Shaping a helical minibinder against a Bacillus DUF4352 protein

The surface covered by this binder was a patchwork of strands, loops and a short helical stretch, where exposed aromatic rings lay among acidic side chains. It belonged to a DUF4352 domain-containing protein from Bacillus.

The target sequence was MLYQNPPLIEVNQEQDHNGYKMIVKKIEIADKETLVYFTAKNDATAAFNFYDFNSKLIVNGQQLEYQDNYEAKYPKIPQGMMPGVTSDAVLTFPKLPIEQGELQLILEGSSENYDITLEPFNYKIKF

The starting minibinder, 82 residues long, was QREEEREGTRAGREEKRRLLREVQENAREILELLEEKGHSEGIDESIREQLEEALRNANSPNAKLRRYTALRVRKILEFVRQ

Folding the sequences together gives this model.
């Protein structure tokens, strides 16, 4: 099979915890890295904190190490993201070790309304 | 019952103090390393901005944000030490 484009996994899965929405759009599997494209929407009444370093990508029981964006090469979710704001972002991980299977993505955040504890945003994605 | 609440409160204050000191110590080391080594102008500026934000967030009443902040600063230090 001739190689044309990096594999792209269309995801389009939304999780909503207390009005904080996290939409995983797609995952791009490049030669040296894996890119996770997602959107955060704050439809709640208090600011939202996203914890990018707490993000986990798990494939066949192996957790891939989150790669930080020190150069600000990709957009990031701002801390203290205000109600009514929508932000796009990209997370980077090492290249997936397999060409097909199932992966689990876990994203973490918190509400500045301290009476609310947000569960992790958990996605199971077949590719 | 009351004793458990006091210990939880004491433990929470101890963790906050410990994490704050860790963030401050690590931020200072990062700044020293940036002056010695240097990276690209864009990377160094980004790191300095992140440290300023981290020092503010280390005092947040939000325990998860304090823990995340300490982790971020540790990761920046690991990166700069390379």
């Amino acid at each position: 099979m001739l190689y044309q484009n990096p594999p792209l996994i269309e995801v389009n899965q939304e999780q909503d915890h207390n009005g904080y929405k996290m939409i995983v759009k797609k995952i791009e599997i490049a030669d040296k890295e894996t890119l996770v494209y997602f959107t955060a929407k704050n439809d709640a009444t208090a600011a939202f904190n996203f914890y990018d370093f707490n993000s986990k990508l798990i494939v066949n029981g192996q957790q891939l190490e989150y790669q930080d964006n020190y150069e600000a090469k990709y957009p990031k979710i701002p801390q203290g993201m205000m109600p009514g704001v929508t932000s796009d972002a990209v997370l980077t991980f090492p290249k997936l070790p397999i060409e097909q299977g199932e992966l689990q993505l876990i994203l973490e955040g918190s509400s500045e309304n301290y009476d609310i504890t947000l569960e992790p945003f958990n996605y199971k994605i077949k590719f | 019952q009351r004793e458990e609440e006091r210990e939880g409160t004491r433990a929470g204050r101890e963790e906050k103090r410990r994490l704050l000191r860790e963030v401050q110590e690590n931020a200072r080391e990062i700044l020293e390393l940036l002056e010695e080594k240097g990276h690209s102008e864009g990377i160094d500026e980004s790191i300095r901005e992140q440290l300023e934000e981290a020092l503010r967030n280390a005092n947040s009443p939000n325990a998860k944000l304090r823990r995340y902040t300490a982790l971020r600063v540790r990761k920046i230090l690991e990166f700069v030490r390379q």

A script chose the substitutions, and each candidate was built on the running best and compared with it. All structures and changes in binding came from prediction, with nothing measured.

We began with N62->I, in a binder loop where the asparagine hydrogen-bonded to target S110 and rested against Y114. The candidate ranked about level with the start and was not kept. Isoleucine touched target E112 and Y114, perhaps making up in packing for the lost hydrogen bond.

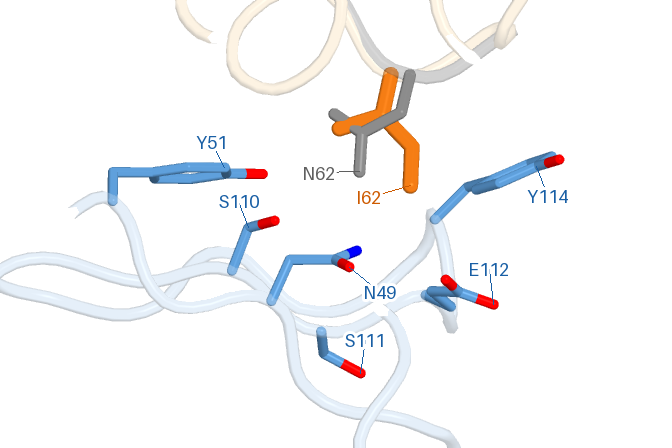
N62->I near target S110, E112 and Y114, with the old side chain gray, the new one orange and target residues blue. These views use one predicted model apiece and draw its polar contacts as dashes; the text follows the consensus of the predictions, so the two can differ.

R72->Y, in the binder's third helix, replaced an arginine that formed salt bridges with target D52 and D68, leaned on F53 and sat near the like-charged K76. The modelled interaction hardly changed, and arginine stayed. Tyrosine met target F53 and Y70 and hydrogen-bonded to K76, while binder K75 picked up D68. These gains plausibly offset the lost charge pairs.

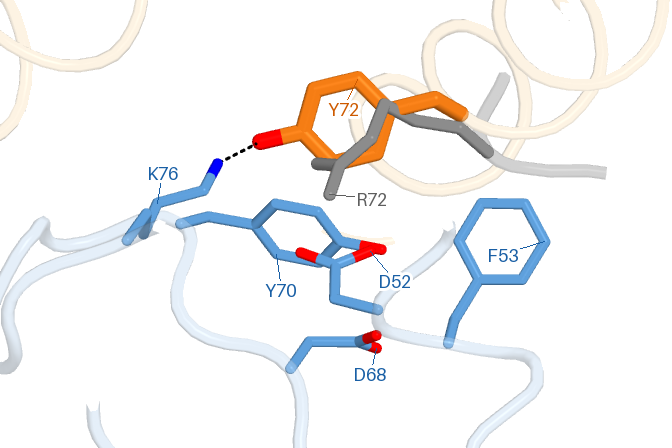
R72->Y with target D52, F53, D68, Y70 and K76.

Next came I43->A with L71->M. Binder I43, in the second helix, lay against target E71, and L71, in the third, only grazed F53 and N54. This candidate scored far above the start and became the running best. Alanine still touched target E71, methionine settled onto F53, and binder K75 paired with D68. Flexible methionine may have fitted the ring better, but neither substitution was tested alone.

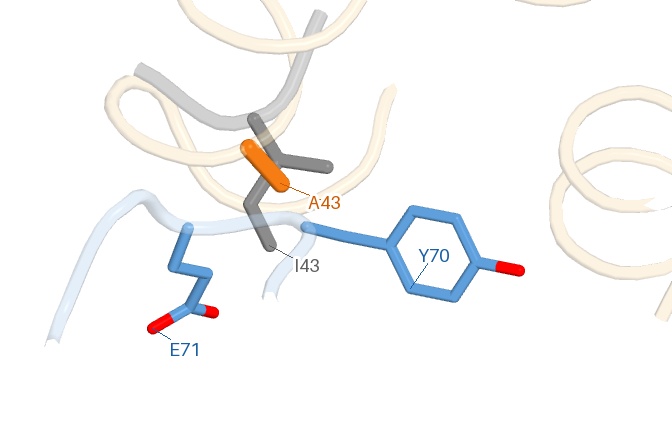
I43->A beside target Y70 and E71.

F79->Y added a hydroxyl to a third-helix ring that rested on target Y70. By the model, this candidate was more likely to bind, and it was carried forward. Tyrosine kept the ring contact and hydrogen-bonded to target E71, which probably outweighed the loss of binder S46's bond to the Y70 backbone.

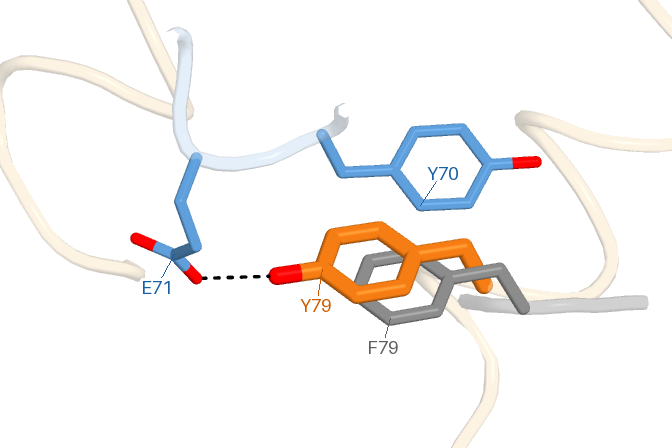
F79->Y with target Y70 and E71.

N62->V revisited the loop, where asparagine now hydrogen-bonded to target E112 and still touched Y114. The candidate ranked far worse. Valine contacted both residues but could not make that bond, and binder R72 and K75 lost salt bridges to target D52 and D68. Since isoleucine had been tolerated earlier, the cost may have depended on the loop's new arrangement or on side-chain shape.

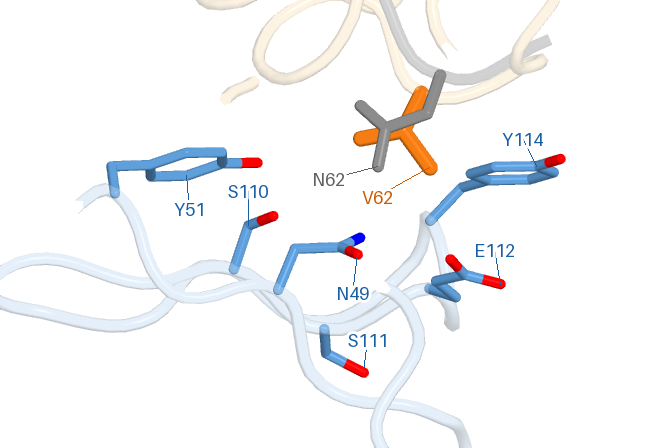
N62->V near target S110, E112 and Y114.

K16->A changed a first-helix residue with no lasting contact with the target. The modelled interaction got stronger, giving a new running best. Alanine made no contact either, although binder I47 now lay on target Y70 and R72 hydrogen-bonded to it. Any effect was presumably indirect, and the contacts did not explain its origin.

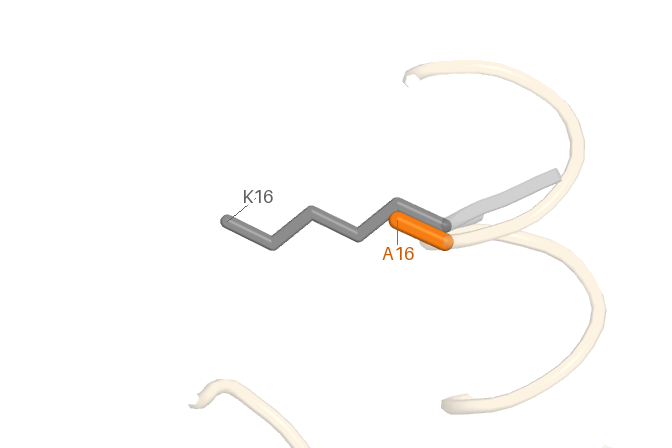
K16->A, with no target residue close enough to draw.

N62->M again replaced the asparagine, which was bonded to target E112 and nestled against both it and Y114. The result was far inferior by the score. Methionine touched target S111 and E112, giving up the hydrogen bond and Y114. As with valine, a greasy side chain seemed a poor substitute once the bond to E112 had formed.

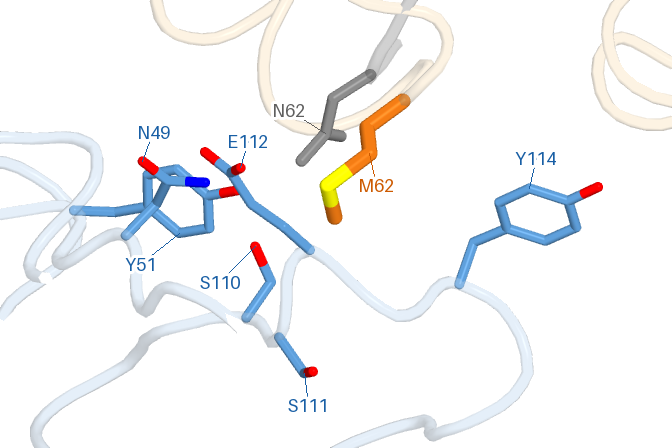
N62->M near target S111, E112 and Y114.

K64->R and R72->N came together in the third helix. The lysine lay on target Y51, while the arginine bridged D52 and D68, touched F53 and hydrogen-bonded to Y70. The pair scored far below the running best. R64 added a salt bridge to target E108 and a bond to the G109 backbone, but N72 kept only F53. Short, neutral asparagine may have lacked the compensating contacts that tyrosine had found, though the pairing left the cause uncertain.

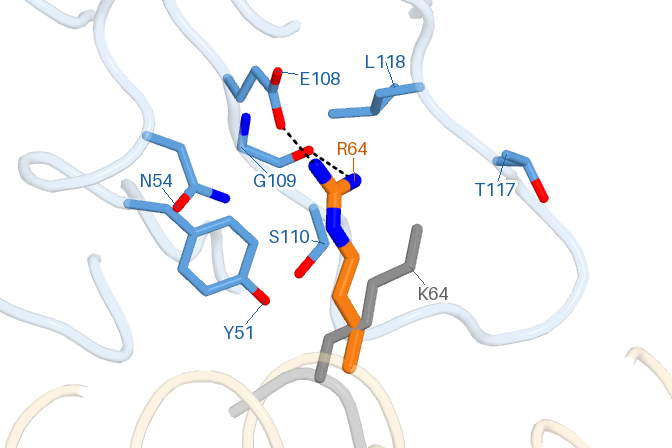
K64->R with target Y51, E108 and G109.

In the second helix, I47->W was combined with Q50->E. The isoleucine rested on target Y70, and the glutamine just brushed Y70 and K76. The modelled interaction became much weaker. Tryptophan scarcely reached Y70, glutamate found no stable partner, and binder E53 let go of target Q79. The bulky ring may have fitted badly.

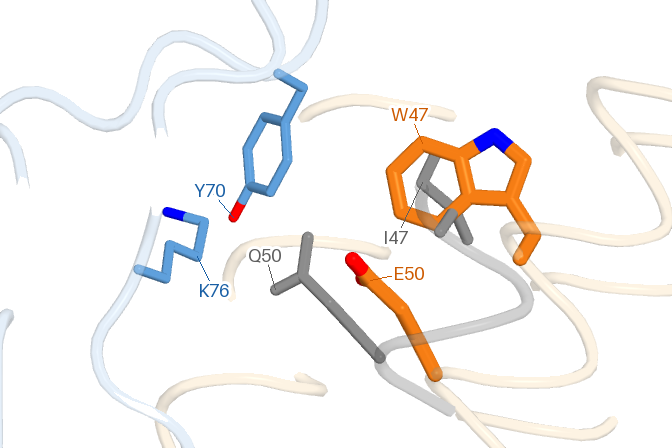
I47->W and Q50->E beside target Y70 and K76.

Q50->E was then made alone, replacing the same lightly engaged glutamine. It ranked about the same as the running best and was not adopted. Glutamate formed a salt bridge with target K76, perhaps too exposed to water to add much. This pointed to tryptophan, alone or in combination, as the previous candidate's problem.

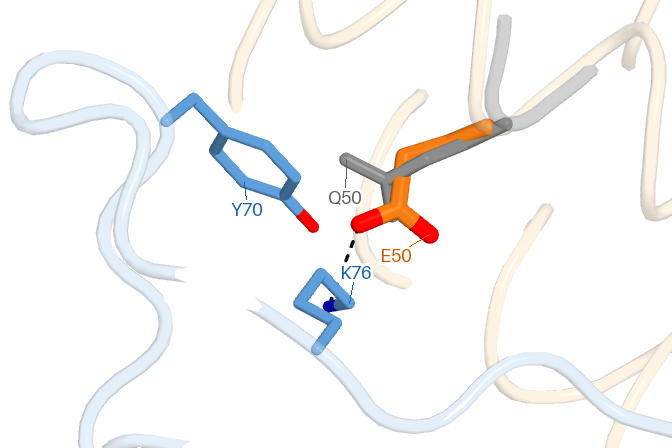
Q50->E beside target Y70 and K76.

E53->R was paired with R72->K. Binder E53, in the second helix, lay against target Q79 and bonded to its backbone, while R72 engaged D52, D68, F53 and Y70. By the model, this candidate was far less likely to bind. R53 preserved the Q79 contacts, but K72 retained only F53. Lysine apparently could not reproduce the bonding of arginine's broad guanidinium group, although the charge reversal at position 53 may also have contributed.

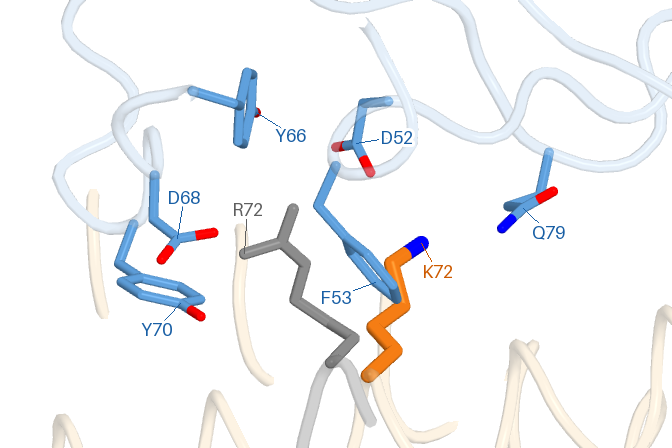
R72->K with target D52, F53, D68 and Y70.

L65->A shortened a third-helix leucine that sat against target N49 and Q79. The candidate ranked much worse. Alanine only skimmed target N49 and Y51, and binder N62 and R72 lost their hydrogen bonds to E112 and Y70. Leucine's bulk probably filled this space and steadied its neighbours.

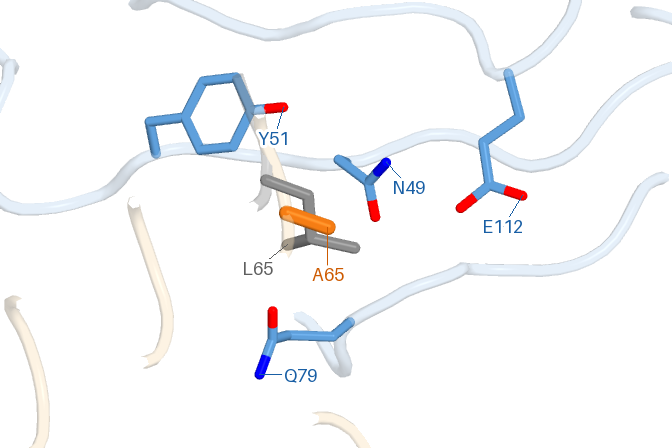
L65->A near target N49, Y51 and Q79.

E53->Y put a ring in place of the glutamate that held target Q79 and its backbone. It scored far below the running best. Tyrosine hydrogen-bonded to target N49, E112 and the G80 backbone, but the binder shifted, and its N62, K64 and L65 lost contacts with E112, Y51 and Q79, respectively. The new bonds seemed to come at the expense of the overall fit.

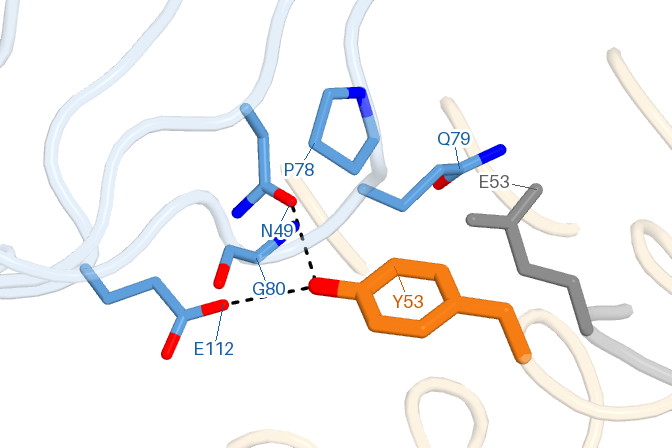
E53->Y near target N49, Q79, G80 and E112.

I47->K arrived with K75->H. Binder I47 rested on target Y70, while K75, in the third helix, lay on F53 and paired with D68. This candidate was far inferior by the score. The model could not place the binder with confidence, so no new contacts could be read. Losing a hydrophobic contact or a positive charge could each have been responsible.

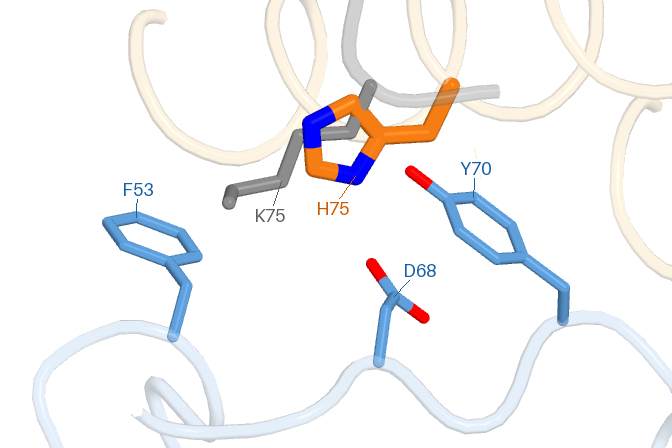
K75->H with target F53, D68 and Y70.

Q50->R accompanied Y68->M. The glutamine skirted target Y70 and K76, while binder Y68, in the third helix, spanned Y51, D52 and F53 and hydrogen-bonded to D52. The modelled interaction weakened sharply. Methionine kept only target Y51 and F53. R50 paired with D52 but approached the positive K76, and binder R72 and K75 both lost D68. The missing tyrosine, the added charge or both may have upset this network.

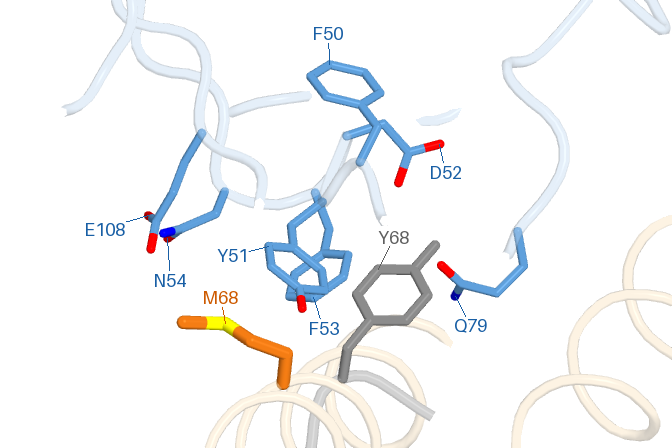
Y68->M with target Y51, D52 and F53.

K64->R was also tried alone, replacing the lysine on target Y51. Its rank was essentially unchanged, so lysine stayed. Arginine kept Y51 and bridged to target E108 without evident benefit, which implicated R72->N in the earlier pair's decline.

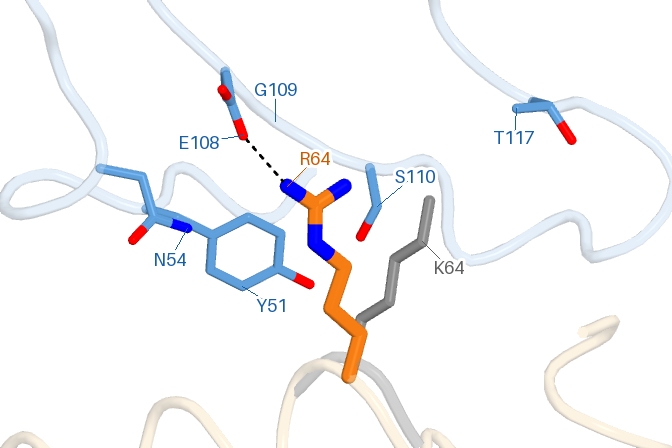
K64->R with target Y51 and E108.

The best design overall carried K16->A, I43->A, L71->M and F79->Y. It ranked far better than the start, and its interface was predicted with confidence.

Its sequence was QREEEREGTRAGREEARRLLREVQENAREILELLEEKGHSEGADESIREQLEEALRNANSPNAKLRRYTAMRVRKILEYVRQ

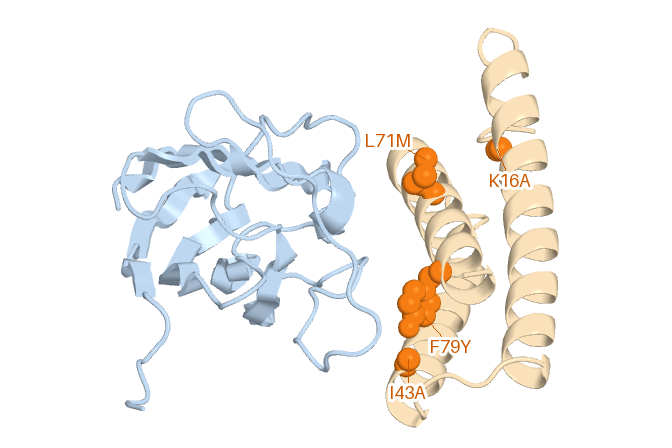
The final complex, with the target pale blue, the binder pale orange and side chains that differ from the start as orange spheres.

The predictions favored a third helix that covered the target's rings while bonding to the acids beside them. Binder Y68 spanned target Y51, D52 and F53, with K64 on Y51 and M71 on F53. Binder R72 paired with target D52 and D68, and K75 with D68. Against target Y70, the favored arrangement had aliphatic side chains at binder positions 47 and 76 and a tyrosine at 79, whose hydroxyl reached target E71. Around target Q79, it had leucine's bulk at 65 and glutamate at 53, with a polar asparagine at 62 bonding to target E112.

The predictions argued against shrinking binder L65, placing a ring at 53, or putting valine or methionine at 62. Less directly, because the substitutions came in pairs, they disfavored tryptophan or lysine at 47, methionine at 68, asparagine or lysine at 72 and histidine at 75. Extra salt bridges from positions 50 and 64 brought no predicted gain, so preserving the close fit over the aromatic patch appeared to matter more than adding charge pairs around it.